Client: The target is a RinA-family phage transcriptional activator from Clostridia: MQQLLYSGGESFIEIKTIERQLIKELKRNGLWNYGKEAITHTLHDIERFKKFITLIQDNAISSEEKYSAAIYVKTFNNSLKLLSNMIDERDFSIFYNYYVLDKNRNIISDALNIDVTTISRTKYKALRVLSIILYPDLNMLDMII

The starting antibody Fv, numbered sequentially along each chain, is: VH: QVQLVQSGAEVKKPGSSVKVSCKASGGQILFSAISWVRQAPGQGLEWMGWILPVRDIKNYAQKFQGRVIITADESSNTAYMELNSLKSEDTAVYYCAKNLFALPVGSSILLRLIFDIWGQGTMVTVSS VL: DIVLTQTPLSLPVSLGDQASISCRSSQSLLDSNGNNYLHWYLQKPGQSPKLLIYKASNRASGVPDRFSGSGSGTDFTLKISRVEAEDLGVYFCSQSLQSYPATFGAGTKLELK

Predicted structure:
Amino acid sequence: MQQLLYSGGESFIEIKTIERQLIKELKRNGLWNYGKEAITHTLHDIERFKKFITLIQDNAISSEEKYSAAIYVKTFNNSLKLLSNMIDERDFSIFYNYYVLDKNRNIISDALNIDVTTISRTKYKALRVLSIILYPDLNMLDMII
Amino acid sequence: QVQLVQSGAEVKKPGSSVKVSCKASGGQILFSAISWVRQAPGQGLEWMGWILPVRDIKNYAQKFQGRVIITADESSNTAYMELNSLKSEDTAVYYCAKNLFALPVGSSILLRLIFDIWGQGTMVTVSS
Amino acid sequence: DIVLTQTPLSLPVSLGDQASISCRSSQSLLDSNGNNYLHWYLQKPGQSPKLLIYKASNRASGVPDRFSGSGSGTDFTLKISRVEAEDLGVYFCSQSLQSYPATFGAGTKLELK
Repeated sequence: MQQLLYSGGESFIEIKTIERQLIKELKRNGLWNYGKEAITHTLHDIERFKKFITLIQDNAISSEEKYSAAIYVKTFNNSLKLLSNMIDERDFSIFYNYYVLDKNRNIISDALNIDVTTISRTKYKALRVLSIILYPDLNMLDMII
Repeated sequence: QVQLVQSGAEVKKPGSSVKVSCKASGGQILFSAISWVRQAPGQGLEWMGWILPVRDIKNYAQKFQGRVIITADESSNTAYMELNSLKSEDTAVYYCAKNLFALPVGSSILLRLIFDIWGQGTMVTVSS
Repeated sequence: DIVLTQTPLSLPVSLGDQASISCRSSQSLLDSNGNNYLHWYLQKPGQSPKLLIYKASNRASGVPDRFSGSGSGTDFTLKISRVEAEDLGVYFCSQSLQSYPATFGAGTKLELK
């Protein structure tokens, strides 16, 4: 789709209207799964976050690559801070220990005295909230009237 | 693999101050409690205090209240311990330690101090 | 503050021996959920402490199964089924029943006869 080349309020509004109509059409035809895509991207972002933490200390990469990795890590930490303010402290702890620190559910269950099935539900619910923070466009498009 | 690397050994005169750094690599300290623990020569371990960087919440052992300042810097992923008004009995190896489980700040969840990763230690010698 | 008393303070052994170290707390370390907040660390000569056992009986990652912890409330034991040369050093118990302060036992030196 060719975008309008103009920089102005009218052009911006027109692009948003077209996007809403297209998305409604894709959803009506069963071709759009916003929540699943957002979750998939969020899981990839968590893995990238962990990888970039190790790359910042890698002497084999350039200062420019280290700087870019540091910005990514900082930005992701801001999203984690927002998540920690939006959900219960217990739930954030379950999420962080599982997805970021790679602790298994049994270890977390023992540490927090919470059954394993509750941990499984809770970590996924927290992941969904993070997906909304990271990909609000994918998650909020279902709110179109 | 998370690692904690501390600043080098220091020799100080009585009445002065020391500030020890503790830089993390392979992990982030933002959501982890970082403790400082010291060990005088030939003695046991003595917990000094902890910080939770995300909320800048700090708790100190009563013995060090008023003399110790624990801080953290998110951008450098580094914690600091400053001990003021040094005396000869402050001669010790100072360790930073990361808690096993990450916990957010909150009055409803007790932080349980379990030190799974320790720095290499920083010898601070206080002598005339 | 919660006082931890370790016995013995020195434990001479031969390699292959079983070793047993006791830690007694001035207060119960058992919470309302059945968890005991007593932990064990090993400090080898010239090294920083390393976590061995947390919450009385859970081995930390990479800790051999010859190390076991037991006990509840005020009385805790660390056992080494067959002492190896790499196990020599000072063993500390620690408690974290509250968010602070953490306290440590005086240590038990495991050394060759």

Consultant: The structures and binding effects, however plausible, are computed rather than measured.

Client: Heavy-chain Val54, in CDR-H2, grazes target Lys81. Is the Val54→Glu variant predicted to bind worse than the starting design?

Consultant: Yes, far worse. Glutamate near lysine might suggest a salt bridge, but no reliable complex emerges, so the cause is unclear. The starting sequence remains the working design.

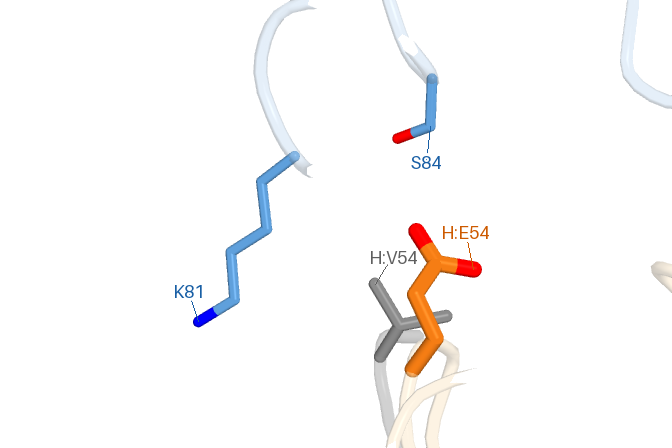
Heavy-chain Val54→Glu beside target Lys81 and Ser84, with the old side chain gray, the new one orange and target residues blue. In every panel, a dashed line is a polar contact in that particular model; the discussion ignores those that don't recur across predictions.

Client: Heavy-chain Gln28, in CDR-H1, rests against target Ile53 and hydrogen-bonds to Asn77. Heavy-chain Arg55, in CDR-H2, hydrogen-bonds to target Asn85, while light-chain Leu97, in CDR-L3, makes no lasting contact. Does heavy-chain Gln28→Leu/Arg55→Lys with light-chain Leu97→Val strengthen binding?

Consultant: No, predicted binding weakens sharply, and the antibody's placement becomes uncertain. Leucine cannot make glutamine's side-chain hydrogen bonds, which may matter, but the three effects cannot be separated.

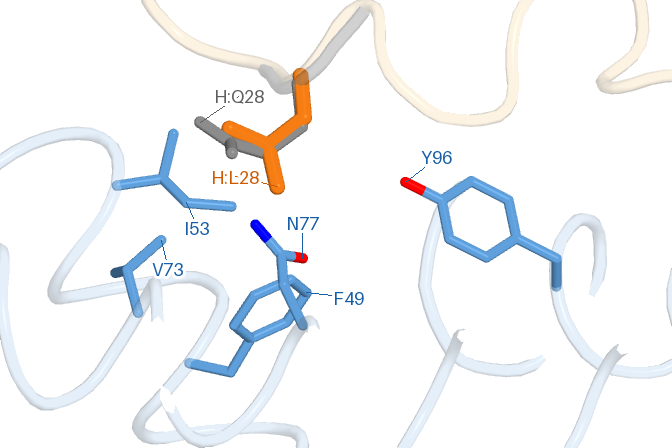
Heavy-chain Gln28→Leu near target Ile53, Asn77 and Tyr96.

Client: Heavy-chain Phe101, in CDR-H3, nestles among target Asn97, Lys103, Ile107 and Ala111. With Phe101→Glu, would the antibody hold on more firmly?

Consultant: No, it is expected to hold far less firmly, with no dependable binding mode. This partly hydrophobic patch probably suits an aromatic ring much better than a carboxylate, which is costly to remove from water.

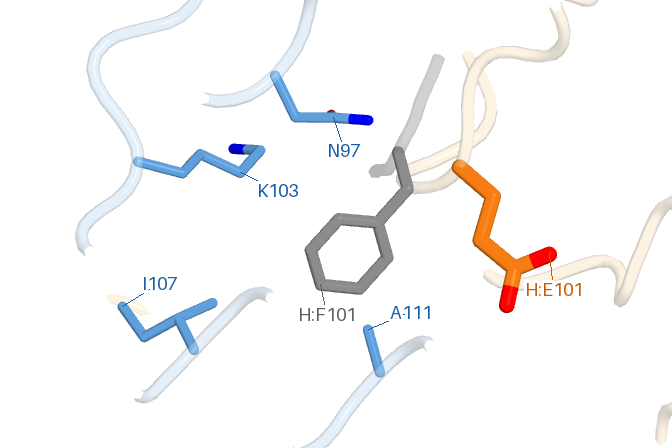
Heavy-chain Phe101→Glu overlaid on the earlier pose, with target Asn97, Lys103, Ile107 and Ala111.

Client: Heavy-chain Val105, also in CDR-H3, just brushes target Glu89. Is Val105→Asp beneficial, detrimental or neutral?

Consultant: Beneficial in the prediction, and it becomes the working design. Asp105 lies against target Glu89, a pairing of like charges that does not explain the gain. Elsewhere, heavy-chain Ser107 gains a hydrogen bond to that glutamate, heavy-chain Leu110 packs against it, and heavy-chain Leu100 packs against target Lys103. The loop may settle differently enough to outweigh the repulsion.

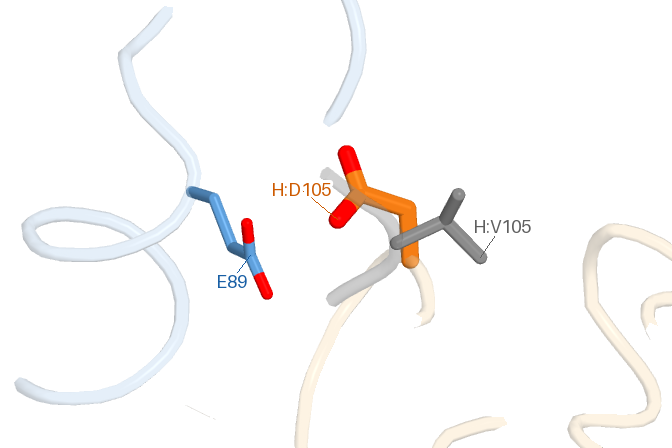
Heavy-chain Val105→Asp beside target Glu89.

Client: Heavy-chain Phe31, in CDR-H1, contacts target Leu80, Lys81, Phe92 and Tyr96. In CDR-H3, Pro104 touches target Glu89 and Phe92, and Ser107 hydrogen-bonds to that glutamate. Does the heavy-chain Phe31→Tyr/Pro104→Ile/Ser107→Asp variant bind worse than the working design?

Consultant: No, it is predicted to bind better, and all three mutations carry forward. Tyr31 keeps only target Phe92 and Tyr96, Ile104 keeps proline's partners, and Asp107 has no stable contact. Heavy-chain Arg55 trades a hydrogen bond with target Ser84 for a salt bridge with Glu89, and heavy-chain Ile109 reaches target Leu112, while heavy-chain Leu30 leaves target Asn77 and Lys81. The new salt bridge and hydrophobic contact may outweigh the losses, though no single mutation can take the credit.

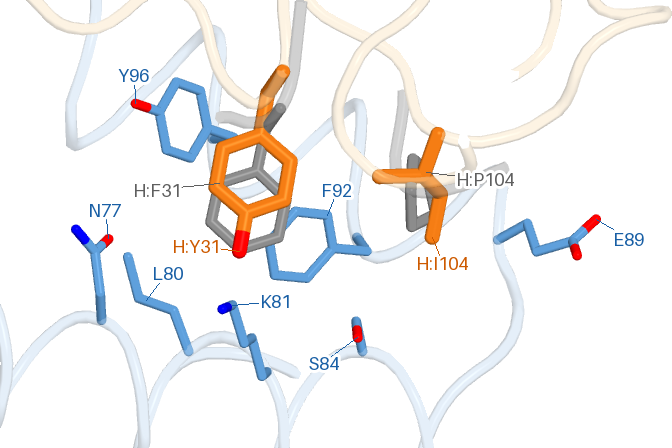
Heavy-chain Phe31→Tyr/Pro104→Ile near target Lys81, Glu89, Phe92 and Tyr96.

Client: Heavy-chain Ile104 now lies against target Glu89 and Phe92. Does Ile104→Arg bring stronger binding?

Consultant: No, modelled binding is much weaker, with no well-defined complex. Arginine could in principle pair with the glutamate, but its long, charged side chain probably fits poorly beside the phenylalanine.

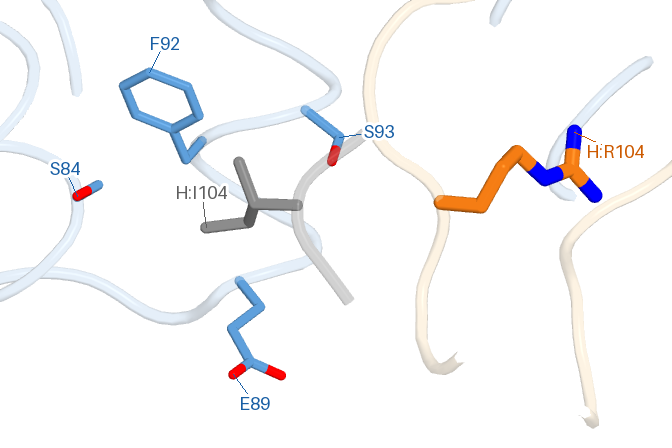
Heavy-chain Ile104→Arg overlaid on the earlier pose, near target Glu89 and Phe92.

Client: Heavy-chain Ala102, in CDR-H3, touches target Tyr96, and its backbone hydrogen-bonds to target Asn97. Would Ala102→Pro give a firmer hold?

Consultant: No, the predicted hold is far looser, and the docking is uncertain. Proline lacks an amide hydrogen and restricts the backbone, so it may disrupt that bond or the loop's shape.

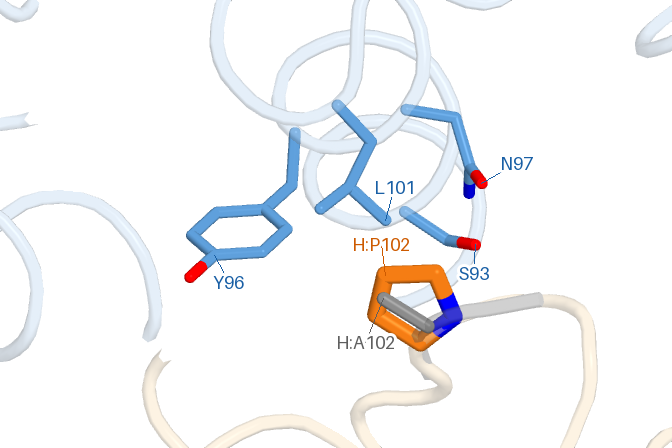
Heavy-chain Ala102→Pro beside target Tyr96 and Asn97.

Client: Next to that alanine, heavy-chain Leu103 skims target Ser93, while light-chain Asn58, in CDR-L2, skims target Asp110. Which label fits heavy-chain Ala102→Gln/Leu103→Lys with light-chain Asn58→Ser: beneficial, detrimental or neutral?

Consultant: Strongly detrimental, by prediction, leaving no trustworthy contacts to inspect. Glutamine may crowd the alanine's site, although either of the other mutations could contribute.

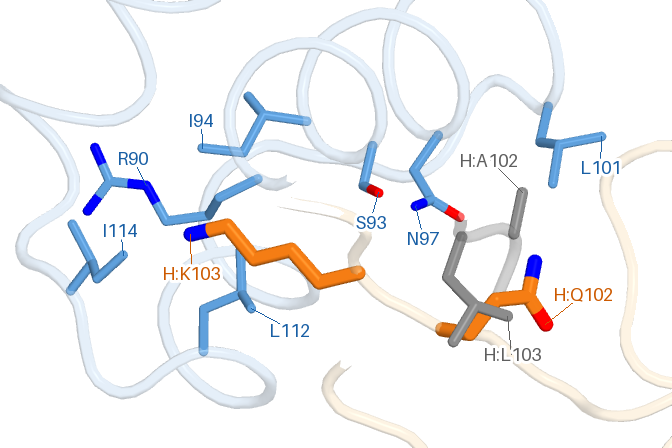
Heavy-chain Ala102→Gln/Leu103→Lys overlaid on the earlier pose, near target Ser93, Asn97 and Leu101.

Client: The backbone of heavy-chain Gly26, in CDR-H1, hydrogen-bonds to target Gln57. Heavy-chain Phe101 still occupies the patch around target Ile107, and heavy-chain Leu103 brushes target Ser93. Is Gly26→Asp/Phe101→His/Leu103→Phe worse at binding?

Consultant: Yes, it is computed to be far worse, without a convincing bound arrangement. Histidine is smaller and more polar than phenylalanine and may fill that patch poorly, but its effect is not isolated here.

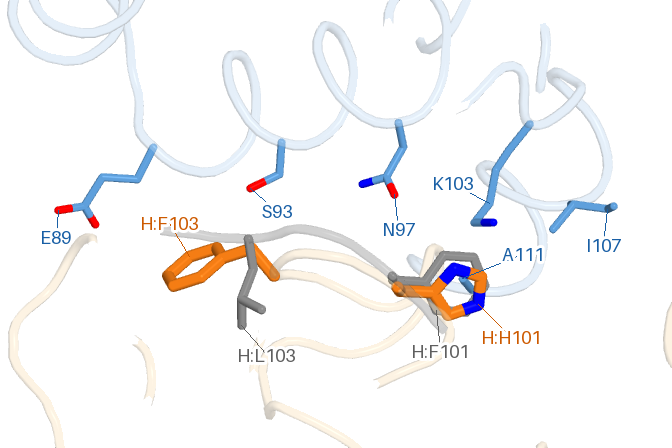
Heavy-chain Phe101→His/Leu103→Phe overlaid on the earlier pose, near target Ser93, Lys103 and Ile107.

Client: Heavy-chain Leu100, in CDR-H3, meets target Lys103 through packing and a backbone hydrogen bond. Does Leu100→Phe strengthen binding?

Consultant: Yes, stronger binding is predicted, and the mutation joins the working design. Phe100 keeps both interactions and also reaches target Ile107, while light-chain Asn35 gains a hydrogen bond to the backbone of target Asp110. The larger ring probably covers more of the nonpolar surface that heavy-chain Phe101 already uses.

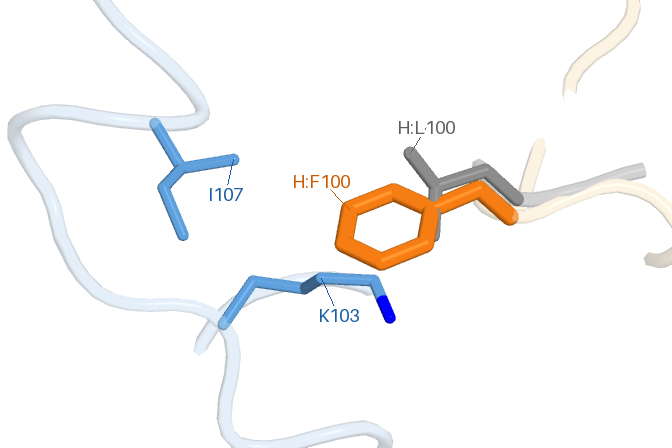
Heavy-chain Leu100→Phe beside target Lys103 and Ile107.

Client: Heavy-chain Phe101 and Leu103 keep their earlier contacts, and Ala102 now touches target Leu101 as well as Tyr96 and Asn97. Would Phe101→Ile/Ala102→Pro/Leu103→Gln grip the target more firmly?

Consultant: No, far less firmly in the model, which cannot place the antibody reliably. The proline was already damaging alone in an earlier design and may be enough, so this says little about the other two mutations.

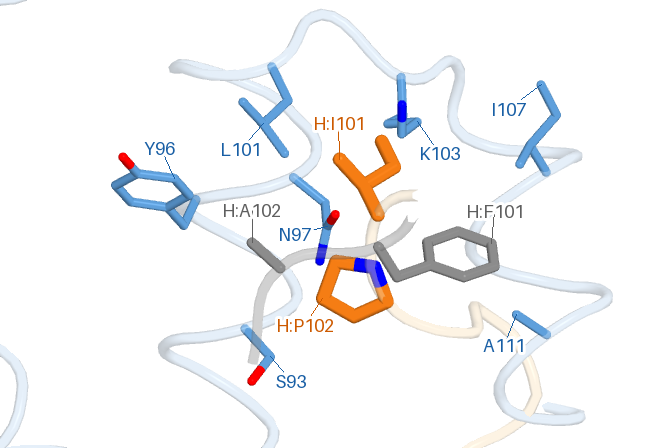
Heavy-chain Phe101→Ile/Ala102→Pro overlaid on the earlier pose, near target Tyr96, Asn97 and Ile107.

Client: Heavy-chain Gln28 now hydrogen-bonds to target Asn77 and Tyr96 while resting on Ile53. Heavy-chain Leu103 grazes target Ser93, and heavy-chain Ile104 contacts target Glu89 and Phe92. How would you label Gln28→Thr/Leu103→Lys/Ile104→Ser?

Consultant: Detrimental, with a large predicted loss and no clear binding mode. Threonine may be too short for glutamine's hydrogen bonds, and serine offers less packing than isoleucine. The lysine could also be responsible.

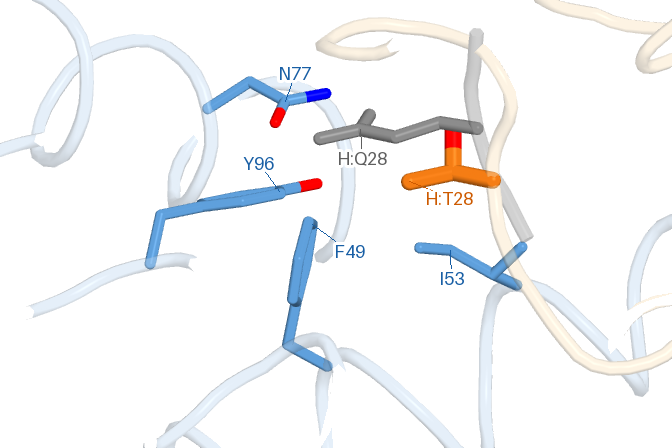
Heavy-chain Gln28→Thr near target Ile53, Asn77 and Tyr96.

Client: Along CDR-H3, heavy-chain Ala102, Ile104 and Ile109 lie against target Tyr96, Phe92 and Leu112, respectively. Is Ala102→His/Ile104→Tyr/Ile109→Trp a worse binder than the working design?

Consultant: Yes, it is expected to be much worse, and its contacts are unresolved. Three bulkier rings may overcrowd a closely fitting loop, though none can be blamed individually.

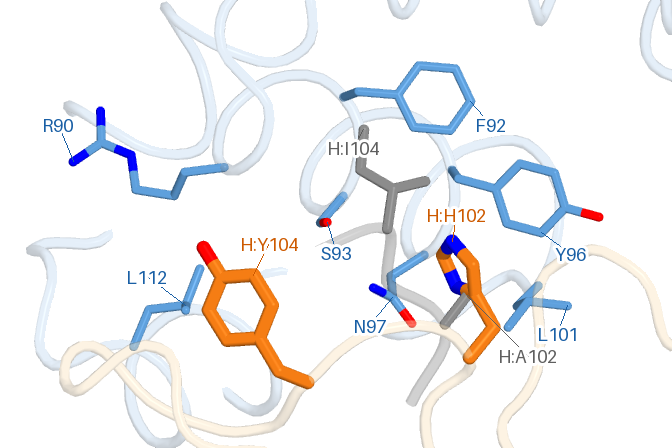
Heavy-chain Ala102→His/Ile104→Tyr overlaid on the earlier pose, near target Phe92, Tyr96 and Leu101.

Client: Heavy-chain Gly26 now lightly touches target Ile53, Thr54 and Gln57, and heavy-chain Tyr31 leans on target Phe92 and Tyr96. Light-chain Asn33, in CDR-L1, packs against and hydrogen-bonds to target Asn113. Does heavy-chain Gly26→Ser/Tyr31→Asp with light-chain Asn33→Asp improve binding?

Consultant: No, predicted binding falls steeply, with no credible complex. Replacing a ring with a small charged group beside two target aromatics is a plausible cause, but the other mutations may share the blame.

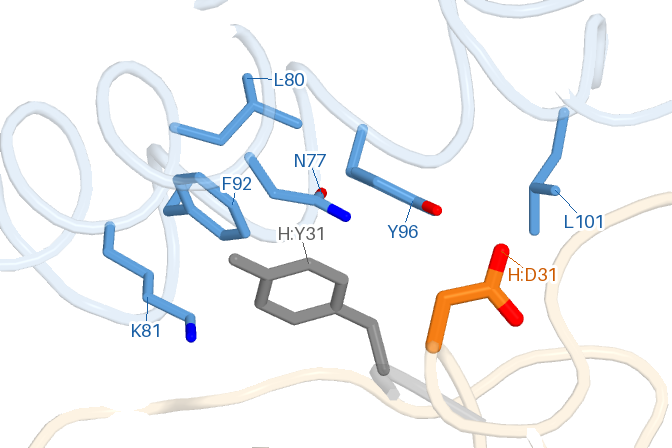
Heavy-chain Tyr31→Asp near target Phe92 and Tyr96.

Client: Which design comes out best overall?

Consultant: The one carrying heavy-chain Phe31→Tyr/Leu100→Phe/Pro104→Ile/Val105→Asp/Ser107→Asp. It is predicted to bind far better than the start, with a confidently modelled interface: VH: QVQLVQSGAEVKKPGSSVKVSCKASGGQILYSAISWVRQAPGQGLEWMGWILPVRDIKNYAQKFQGRVIITADESSNTAYMELNSLKSEDTAVYYCAKNFFALIDGDSILLRLIFDIWGQGTMVTVSS VL: DIVLTQTPLSLPVSLGDQASISCRSSQSLLDSNGNNYLHWYLQKPGQSPKLLIYKASNRASGVPDRFSGSGSGTDFTLKISRVEAEDLGVYFCSQSLQSYPATFGAGTKLELK

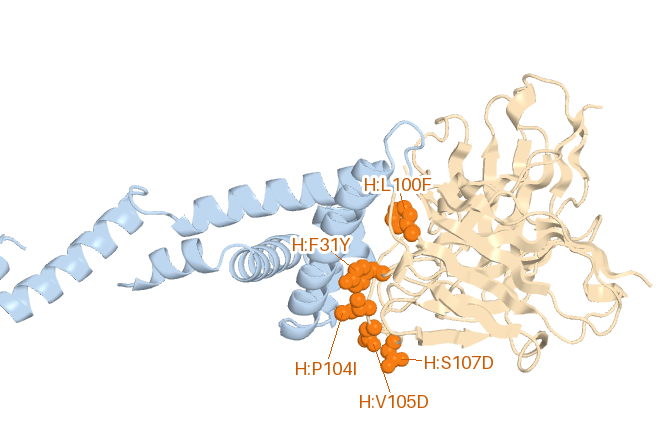
The final complex, with the target pale blue, the binder pale orange and side chains that differ from the start as orange spheres.

Client: What does this target want from a binder?

Consultant: The predictions favor an interface led by CDR-H3. That means phenylalanines at heavy-chain 100 and 101 against target Lys103 and Ile107, a small alanine at heavy-chain 102 with its backbone bonded to target Asn97, and a moderately sized nonpolar residue at heavy-chain 104 beside target Phe92. They also favor aspartate over valine at heavy-chain 105, despite the nearby like charge.

Around that core, the favored design has an aromatic ring at heavy-chain 31 against target Phe92 and Tyr96, and hydrogen bonds from heavy-chain Gln28 and light-chain Asn33 and Asn35. Heavy-chain Arg55 and Glu74 form salt bridges with target Glu89 and Lys81, respectively. No variant isolates these surrounding positions, so their roles are less certain.

In the heavy chain, the predictions argue against glutamate at 54 or 101, proline at 102 and arginine at 104, and more tentatively against adding bulk at 102, 104 and 109 together.